# Designing an antibody against Pyricularia oryzae Dicer-like protein 1

A phenylalanine on a loop between two strands is the landmark of this site on the Dicer dsRNA-binding fold domain of Pyricularia oryzae Dicer-like protein 1. The binder is an antibody Fv with a heavy chain (HC) and a light chain (LC).

Target sequence: SLVVLAEFVATLPARPDEILSVDYTVVPVFGGFQGEVYLPASSPLRSAMGGVYRSKQLAKCAAAYAMCIQLYNSNYLDDHLKSTLAKVLPA

Starting design: VH: QVQLVQSGAEVKKPGSSVKVSCKASGGSFRFILYSWVRQAPGQGLEYLGYILAANGETRYNQKFKGRVTITADKSTSTAYMELSSLRSEDTAVYYCARTDHYRGSDKSEMYWGQGTMVTVSS VL: DVVMTQSPLSLPVTLGQPASISCRSSQSLLSSDDYTFLYWFQQRPGQSPRRLIYKGSERDSGVPDRFSGSGSGTDFTLKISRVEAEDVGVYYCMQGLTYPPTFGQGTKLEIK

Co-folded model of the target and the binder:
């Protein structure tokens, strides 16, 4: 999921010298950690939260998975988990 | 400043159910967890479970094995706890607690409701 | 379930003197991410609990600096440097690492 999101963000509109990235945050809660992922402003969907996991890395991965599900359900990822933005966004 | 106001005291018969509400006012946090904790008369504290406000995920203490259901309504900022198949041992004060987590840090704020006495007697 | 053992269970203290409450966990509360899932709560007579300490040693907002938490792994201590009248109540430690969260039995602090 982390790689899928990084590749998706690489397909977003950006200025010629701009590098867009996926932004993660993770907080401690009872039973472990909870993560949230944020995509750049040019993304059609902006954020998702994952569930509670025993490690920060798992919480981060869960947030990324939740974001991928939203992108897929809205047809921004295809059945091969590749970005559809070249087909659906204006140049 | 978040305040939590719980529904009023309940007297119930064994085998019935109770649903306690917890209405929050104030606060605008993204990472909000509602917890339910109970305290039998003269006894210590016991954790029942939580709900994550953002995605509705719940987790329950298995001691209660399906008798506890925790829900939340984001539009009214209200969490609920329902306990079914009540027994006399369930007589306790039931507290809701809300933990608001700061983004990008280990810091949090925790708020408690006033408690709801639930008495189970035949 | 993780067992949290407090001592003493009853703690009479003279006003202005220090108090110390011990909490022992049946397993380590340090996560692989260097976060300690140990919390301290105060419950004054007739009131709801109030969190004093999180992450083993961090004071909540509005908690006086006479309260301090310390320890690591399985052994933790809550200290009150100078006990005041408003400190009367029951103190609970709690672990939040292994589900379900579990509390110690409580320590009742009283003024002699």
């Amino acid at each position: 999921s982390l790689v899928v999101l990084a590749e998706f963000v690489a397909t977003l509109p950006a200025r010629p010298d701009e590098i867009l990235s996926v932004d993660y945050t993770v907080v401690p809660v009872f039973g472990g950690f909870q993560g949230e992922v944020y995509l750049p402003a040019s993304s059609p969907l902006r954020s998702a939260m994952g569930g509670v996991y025993r490690s920060k890395q798992l919480a981060k991965c869960a947030a990324a998975y939740a974001m991928c599900i939203q992108l897929y359900n809205s047809n921004y990822l295809d059945d091969h988990l590749k970005s559809t933005l070249a087909k659906v966004l204006p140049a | 400043q978040v305040q939590l106001v719980q529904s009023g005291a309940e007297v119930k018969k064994p085998g019935s159910s109770v649903k306690v509400s917890c209405k929050a006012s104030g606060g605008s946090f993204r990472f909000i967890l509602y917890s339910w904790v109970r305290q039998a008369p003269g006894q210590g504290l016991e954790y029942l479970g939580y709900i994550l406000a953002a995605n509705g995920e719940t987790r329950y203490n298995q001691k209660f094995k399906g008798r506890v259901t925790i829900t939340a309504d984001k539009s009214t900022s209200t969490a609920y706890m329902e306990l079914s198949s009540l027994r006399s041992e369930d007589t306790a004060v039931y507290y809701c607690a809300r933990t608001d987590h700061y983004r990008g840090s280990d810091k949090s704020e925790m708020y408690w409701g006033q408690g709801t006495m639930v008495t189970v007697s035949s | 379930d993780v067992v949290m053992t407090q001592s003493p269970l009853s703690l009479p203290v003279t006003l202005g003197q220090p108090a110390s409450i011990s909490c022992r966990s049946s397993q380590s509360l340090l996560s692989s991410d260097d976060y300690t899932f140990l919390y301290w709560f105060q419950q004054r007579p007739g009131q709801s609990p109030r969190r004093l300490i999180y992450k083993g040693s961090e004071r909540d907002s509005g908690v006086p600096d006479r309260f301090s938490g310390s320890g690591s792994g399985t052994d933790f201590t809550l200290k009150i440097s100078r006990v005041e009248a408003e400190d009367v109540g029951v103190y609970y430690c709690m672990q939040g690492l292994t589900y379900p969260p579990t509390f110690g039995q409580g320590t009742k602090l009283e003024i002699k």

Numbering is sequential along each chain, and residues without HC or LC belong to the target, like that phenylalanine, F30. All structures and binding effects here are computed, so experiments might show something different.

Mutant 1. The edit is R to T at HC position 30 in CDR-H1, where arginine pairs with E36, hydrogen-bonds to S47 and touches M49. The binder is predicted to be comparable to the running best, which remains the starting design. Threonine makes no lasting contact, but gains elsewhere, including a hydrogen bond from HC E57 to Q34, may compensate.

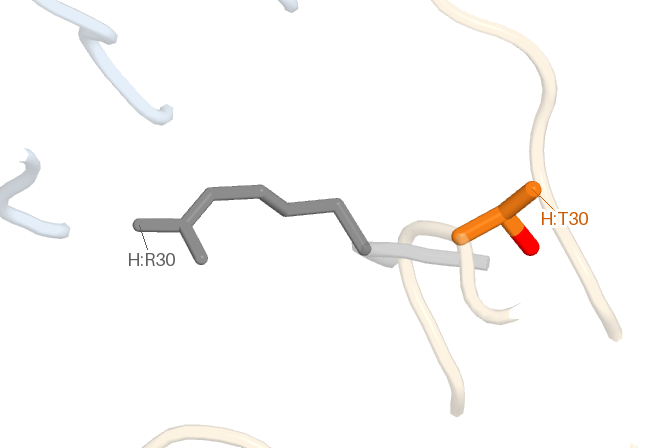
R to T at HC position 30, overlaid on the new pose with the old side chain gray and the new orange; target residues, otherwise blue, are too distant to appear. These views use one predicted model apiece and draw its polar contacts as dashes; a bond that most other predictions lack is treated as absent in the text.

Mutant 2. F to R at HC position 31 replaces a ring lying across T25, V27, Q34, G35, E36 and M49. The modelled interaction is essentially unaffected, and the edit is dropped. Arginine covers much of the same surface and pairs with E36, but HC R30 loses that salt bridge, suggesting an even trade.

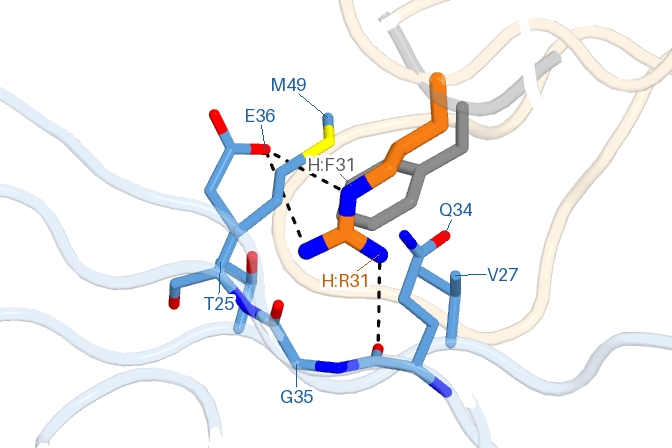
F to R at HC position 31, with V27, Q34, E36 and M49.

Mutant 3. The edits are F to H at HC position 31, Y to F at HC position 50, F to N at LC position 37 and Y to M at LC position 39. The old residues respectively cover the strands, graze F30 and V52, contact G32 and F33, and meet F30. Should these be adopted, the target is expected to be held about equally tightly, so none is kept. HC H31 hydrogen-bonds to E36 and HC F50 settles against V29, F30 and V52, perhaps offsetting the packing lost at LC N37.

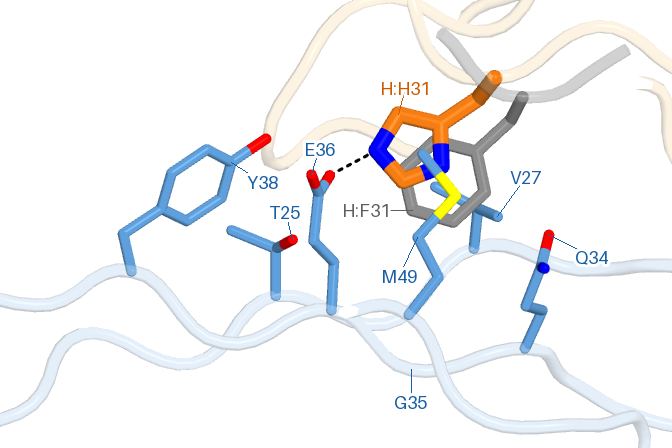
F to H at HC position 31, with V27, E36 and M49.

Mutant 4. T to E at LC position 98 changes a CDR-L3 residue that only brushes R54. Predicted affinity is slightly higher, and this becomes the running best. The longer, negatively charged glutamate forms a salt bridge with R54, the likely source of the gain.

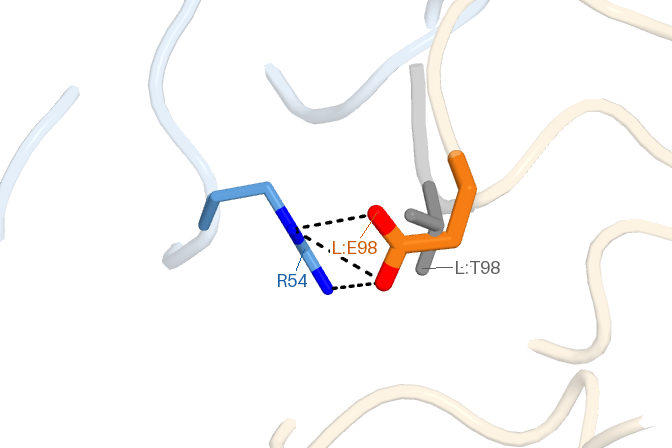
T to E at LC position 98, with R54.

Mutant 5. This combines H to P at HC position 101, E to R at HC position 109, E to T at LC position 98 and P to S at LC position 100. HC H101 touches V27 and V29 and hydrogen-bonds to the P28 backbone, LC E98 pairs with R54, and the others lack stable contacts. Calculations indicate that the set disfavors complex formation, and it is discarded. The pose shifts, HC P101 meets M49, and the R54 salt bridge disappears. Losses at either contact position could contribute.

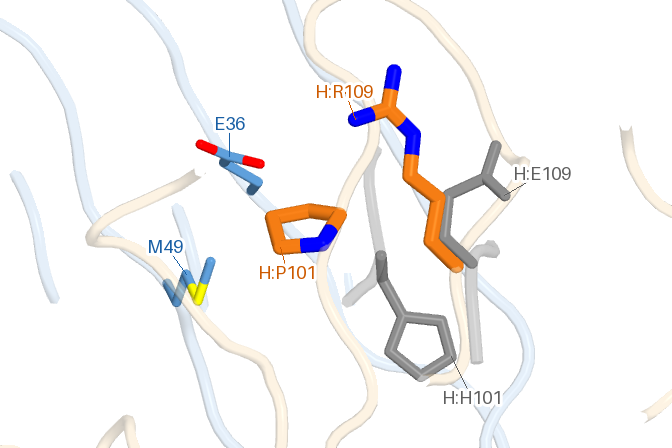
H to P at HC position 101 and E to R at HC position 109, overlaid on the new pose, with E36 and M49.

Mutant 6. R to Q at HC position 103 replaces a CDR-H3 arginine that pairs with D23 and leans on T25 and Y38. Predicted affinity comes out about even with the running best, so arginine stays. Glutamine touches T25 and hydrogen-bonds to Y38, suggesting that the charge is dispensable.

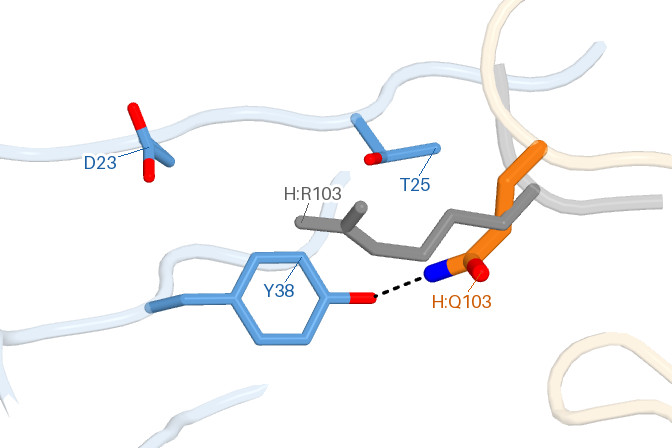
R to Q at HC position 103, with D23, T25 and Y38.

Mutant 7. The HC edits are R to L at position 59, H to Y at position 101 and R to L at position 103, joined by Y to M at LC position 35. The old residues respectively graze G31, contact V27 through V29, engage D23, T25 and Y38, and touch P28 and F33. The binder is predicted to be weaker than the running best and is set aside. Much of the packing survives, but the P28 hydrogen bond and D23 salt bridge go, as does packing against Q34. No single edit can be blamed.

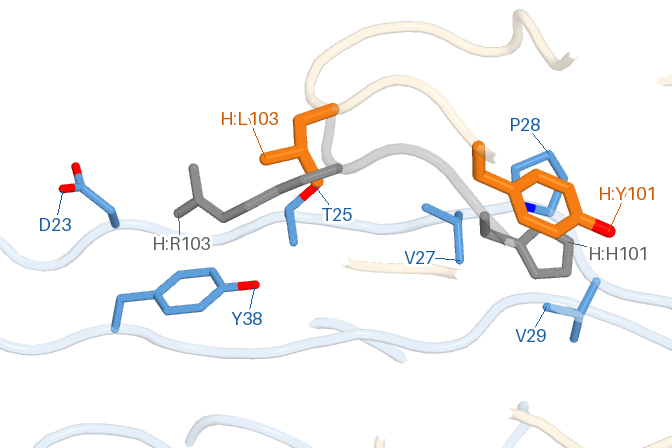
H to Y at HC position 101 and R to L at HC position 103, with D23, T25, V27, P28, V29 and Y38.

Mutant 8. A to F at HC position 54 enlarges a CDR-H2 residue resting on M49. The computed interaction is essentially unaffected, and alanine stays. The ring still reaches only M49, so its bulk apparently adds little.

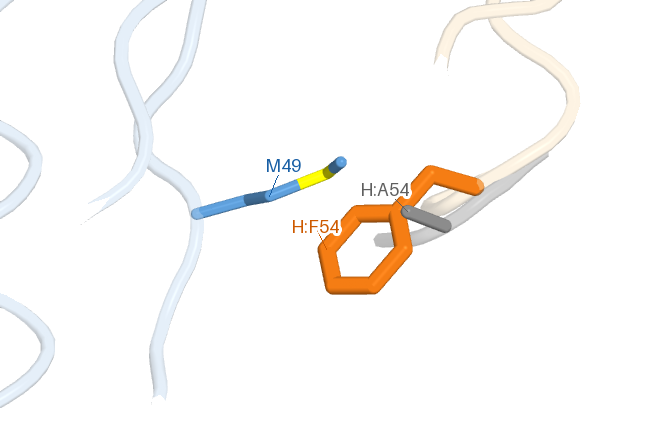
A to F at HC position 54, with M49.

Mutant 9. L to E at HC position 33 replaces a CDR-H1 leucine touching V29. With this edit the target is expected to be held more tightly, making it the running best. Glutamate keeps the V29 contact and hydrogen-bonds to the F30 backbone, while HC N55 engages Q34 and M49. These added contacts plausibly explain the gain.

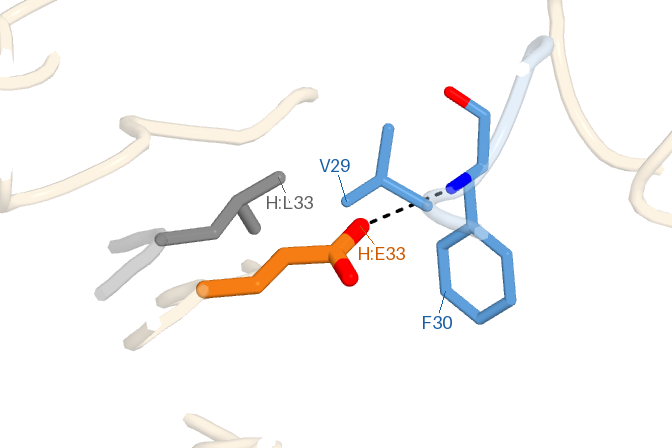
L to E at HC position 33, with V29 and F30.

Mutant 10. Y to N at HC position 50 removes a CDR-H2 ring lying against F30. Predicted affinity is similar, and tyrosine stays. Asparagine hardly reaches F30, but HC E33 now presses against that residue and may compensate.

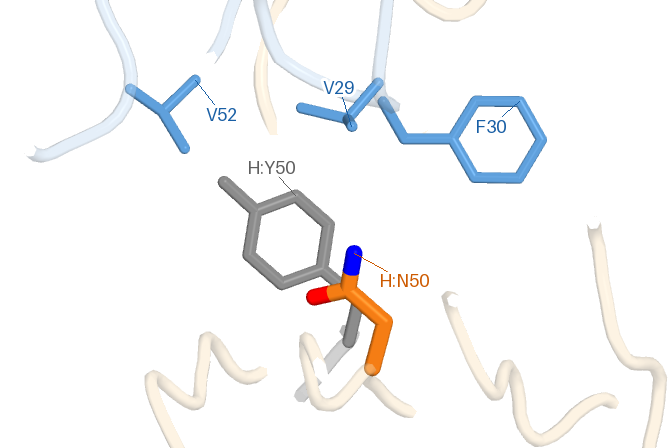
Y to N at HC position 50, with V29, F30 and V52.

Mutant 11. The edits are H to Y at HC position 101, E to R at HC position 109, L to I at LC position 97 and Y to I at LC position 99. HC H101 contacts V27 through V29, HC E109 has no regular partner, LC L97 grazes G31, and LC Y99 grazes F30 and G31. Calculations indicate that the set slightly favors complex formation, and it is carried forward. HC Y101 lies along V27 through V29, LC I99 meets F30 and G31, and the LC I97 backbone hydrogen-bonds to R54. HC Y50 takes over the F30 backbone bond from HC E33. A closer fit around the loop may help, though no edit is isolated.

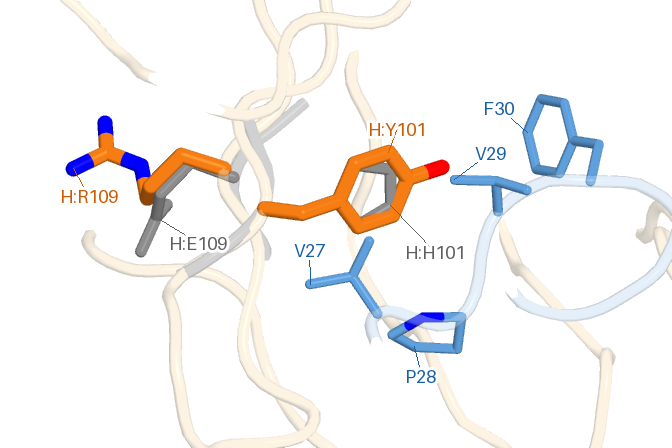
H to Y at HC position 101 and E to R at HC position 109, with V27 through F30.

Mutant 12. This combines E to T at HC position 33, A to N at HC position 54, S to D at LC position 31 and E to T at LC position 98. The old partners are F30, M49, F33 and R54, respectively. Predicted affinity comes out behind the running best, which stands. The M49 and F33 contacts persist, but both threonines lose those partners, making the glutamate replacements the likelier causes.

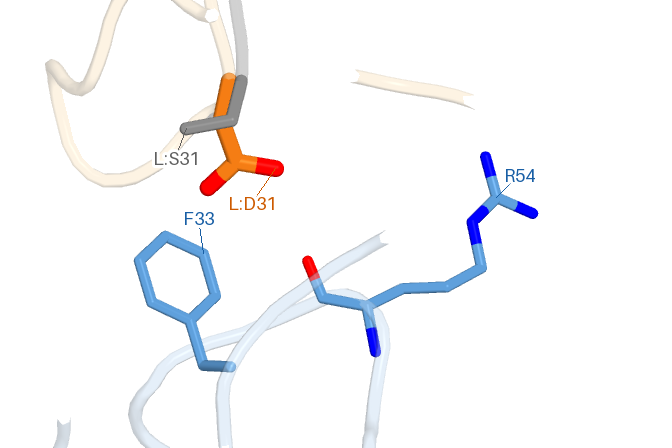
S to D at LC position 31, with F33 and R54.

Mutant 13. Y to L at HC position 50 replaces a tyrosine that touches F30 and hydrogen-bonds to its backbone. The binder is predicted to be comparable to the running best and is not kept. Leucine preserves the packing while HC E33 regains the backbone bond, so these positions seem able to share the job.

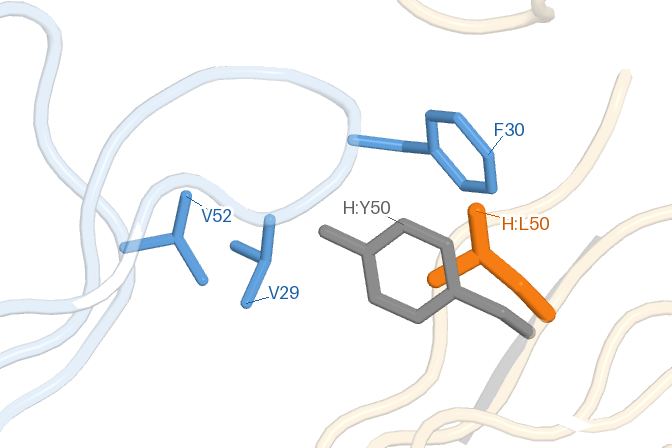
Y to L at HC position 50, with V29, F30 and V52.

Mutant 14. A to N at HC position 54, against M49, now comes alone. The modelled interaction is essentially unaffected, and alanine stays. Asparagine keeps the contact, suggesting that this edit did not by itself cause the decline in mutant 12.

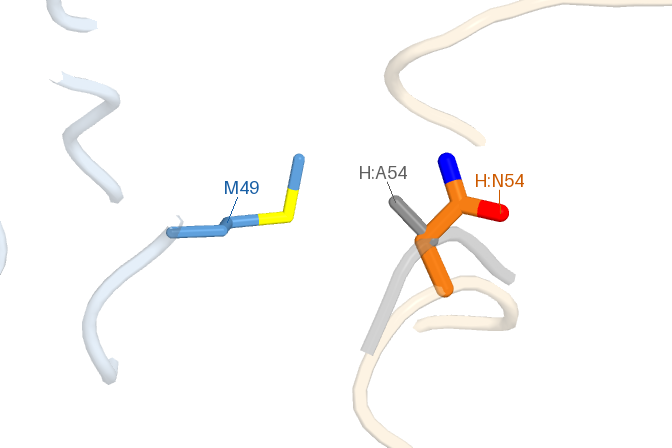
A to N at HC position 54, with M49.

Mutant 15. The HC edits are R to I at position 30, Y to M at position 101 and D to N at position 106, alongside I to L at LC position 99. The old residues respectively pair with E36, cover V27 through V29, pair with K56, and touch F30 and G31. Should these be adopted, the target is expected to be held far more weakly, so they are discarded. Both salt bridges vanish and HC M101 misses V29, while LC L99 keeps its contacts. Since mutant 1 tolerates losing HC R30, the other losses or their combination probably matter more.

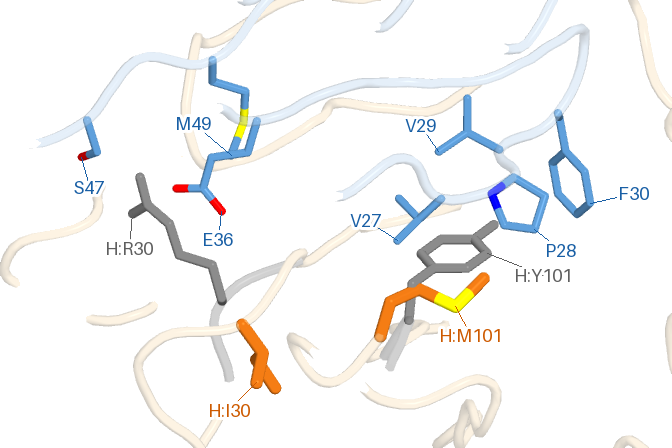
Y to M at HC position 101 and R to I at HC position 30, with V27 through F30, E36, S47 and M49.

Mutant 16. F to Y at LC position 37 adds a hydroxyl to a CDR-L1 ring touching G32 and F33. Predicted affinity is similar, and phenylalanine stays. Tyrosine meets P28 and hydrogen-bonds to the V29 and G32 backbones, perhaps only repaying the cost of taking its hydroxyl out of water.

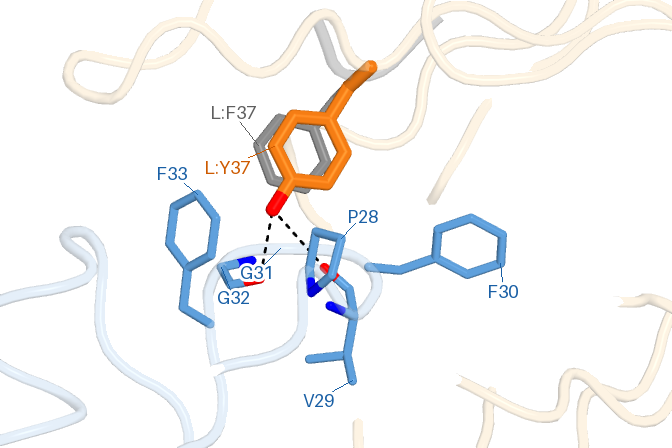
F to Y at LC position 37, with P28 through F33.

Mutant 17. F to M at HC position 31 replaces the ring covering T25, V27, E36 and M49. Calculations indicate that this disfavors complex formation, and it is dropped. Methionine exchanges T25 for Q34, but the tolerated arginine and histidine also lose T25. Possibly it suffers from offering neither a flat face nor a polar bond to E36.

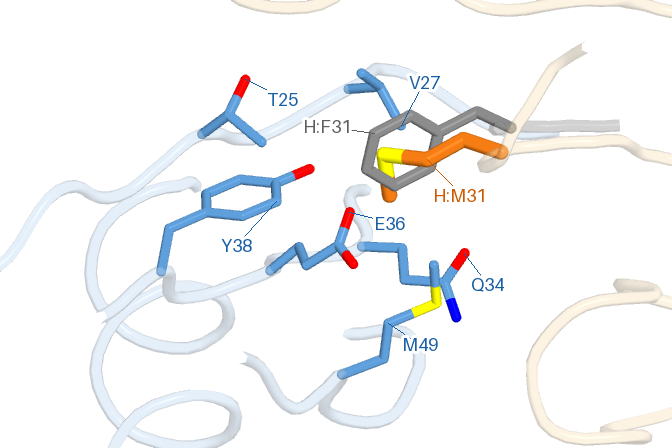
F to M at HC position 31, with T25, V27, Q34, E36 and M49.

The overall best is mutant 11, which carries HC E33, Y101 and R109 together with LC I97, E98 and I99. It is predicted to bind far better than the starting design, with moderate confidence in the modelled interface.

Final design: VH: QVQLVQSGAEVKKPGSSVKVSCKASGGSFRFIEYSWVRQAPGQGLEYLGYILAANGETRYNQKFKGRVTITADKSTSTAYMELSSLRSEDTAVYYCARTDYYRGSDKSRMYWGQGTMVTVSS VL: DVVMTQSPLSLPVTLGQPASISCRSSQSLLSSDDYTFLYWFQQRPGQSPRRLIYKGSERDSGVPDRFSGSGSGTDFTLKISRVEAEDVGVYYCMQGIEIPPTFGQGTKLEIK

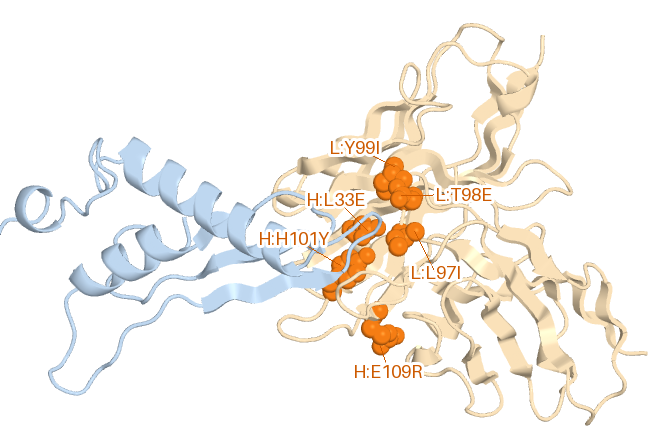
The final complex, with the target pale blue, the binder pale orange and side chains that differ from the start as orange spheres.

The predictions favor enclosing F30 from both chains, using aromatic or aliphatic side chains at HC positions 47 and 50 and LC positions 39, 94, 99 and 101, while giving its backbone a hydrogen-bond partner. The clearest single gains come from glutamates, at HC position 33 beside that loop and at LC position 98 opposite R54.

Along the strands, the models favor a flat or E36-bonding side chain at HC position 31. HC Y101 over V27 through V29 and HC D106 opposite K56 look worth keeping, though that evidence comes from combined edits. HC positions 30, 50, 54 and 103 tolerate the single replacements tried. The predictions argue against methionine at HC position 31, giving up both glutamates, or removing several salt bridges and hydrogen bonds at once.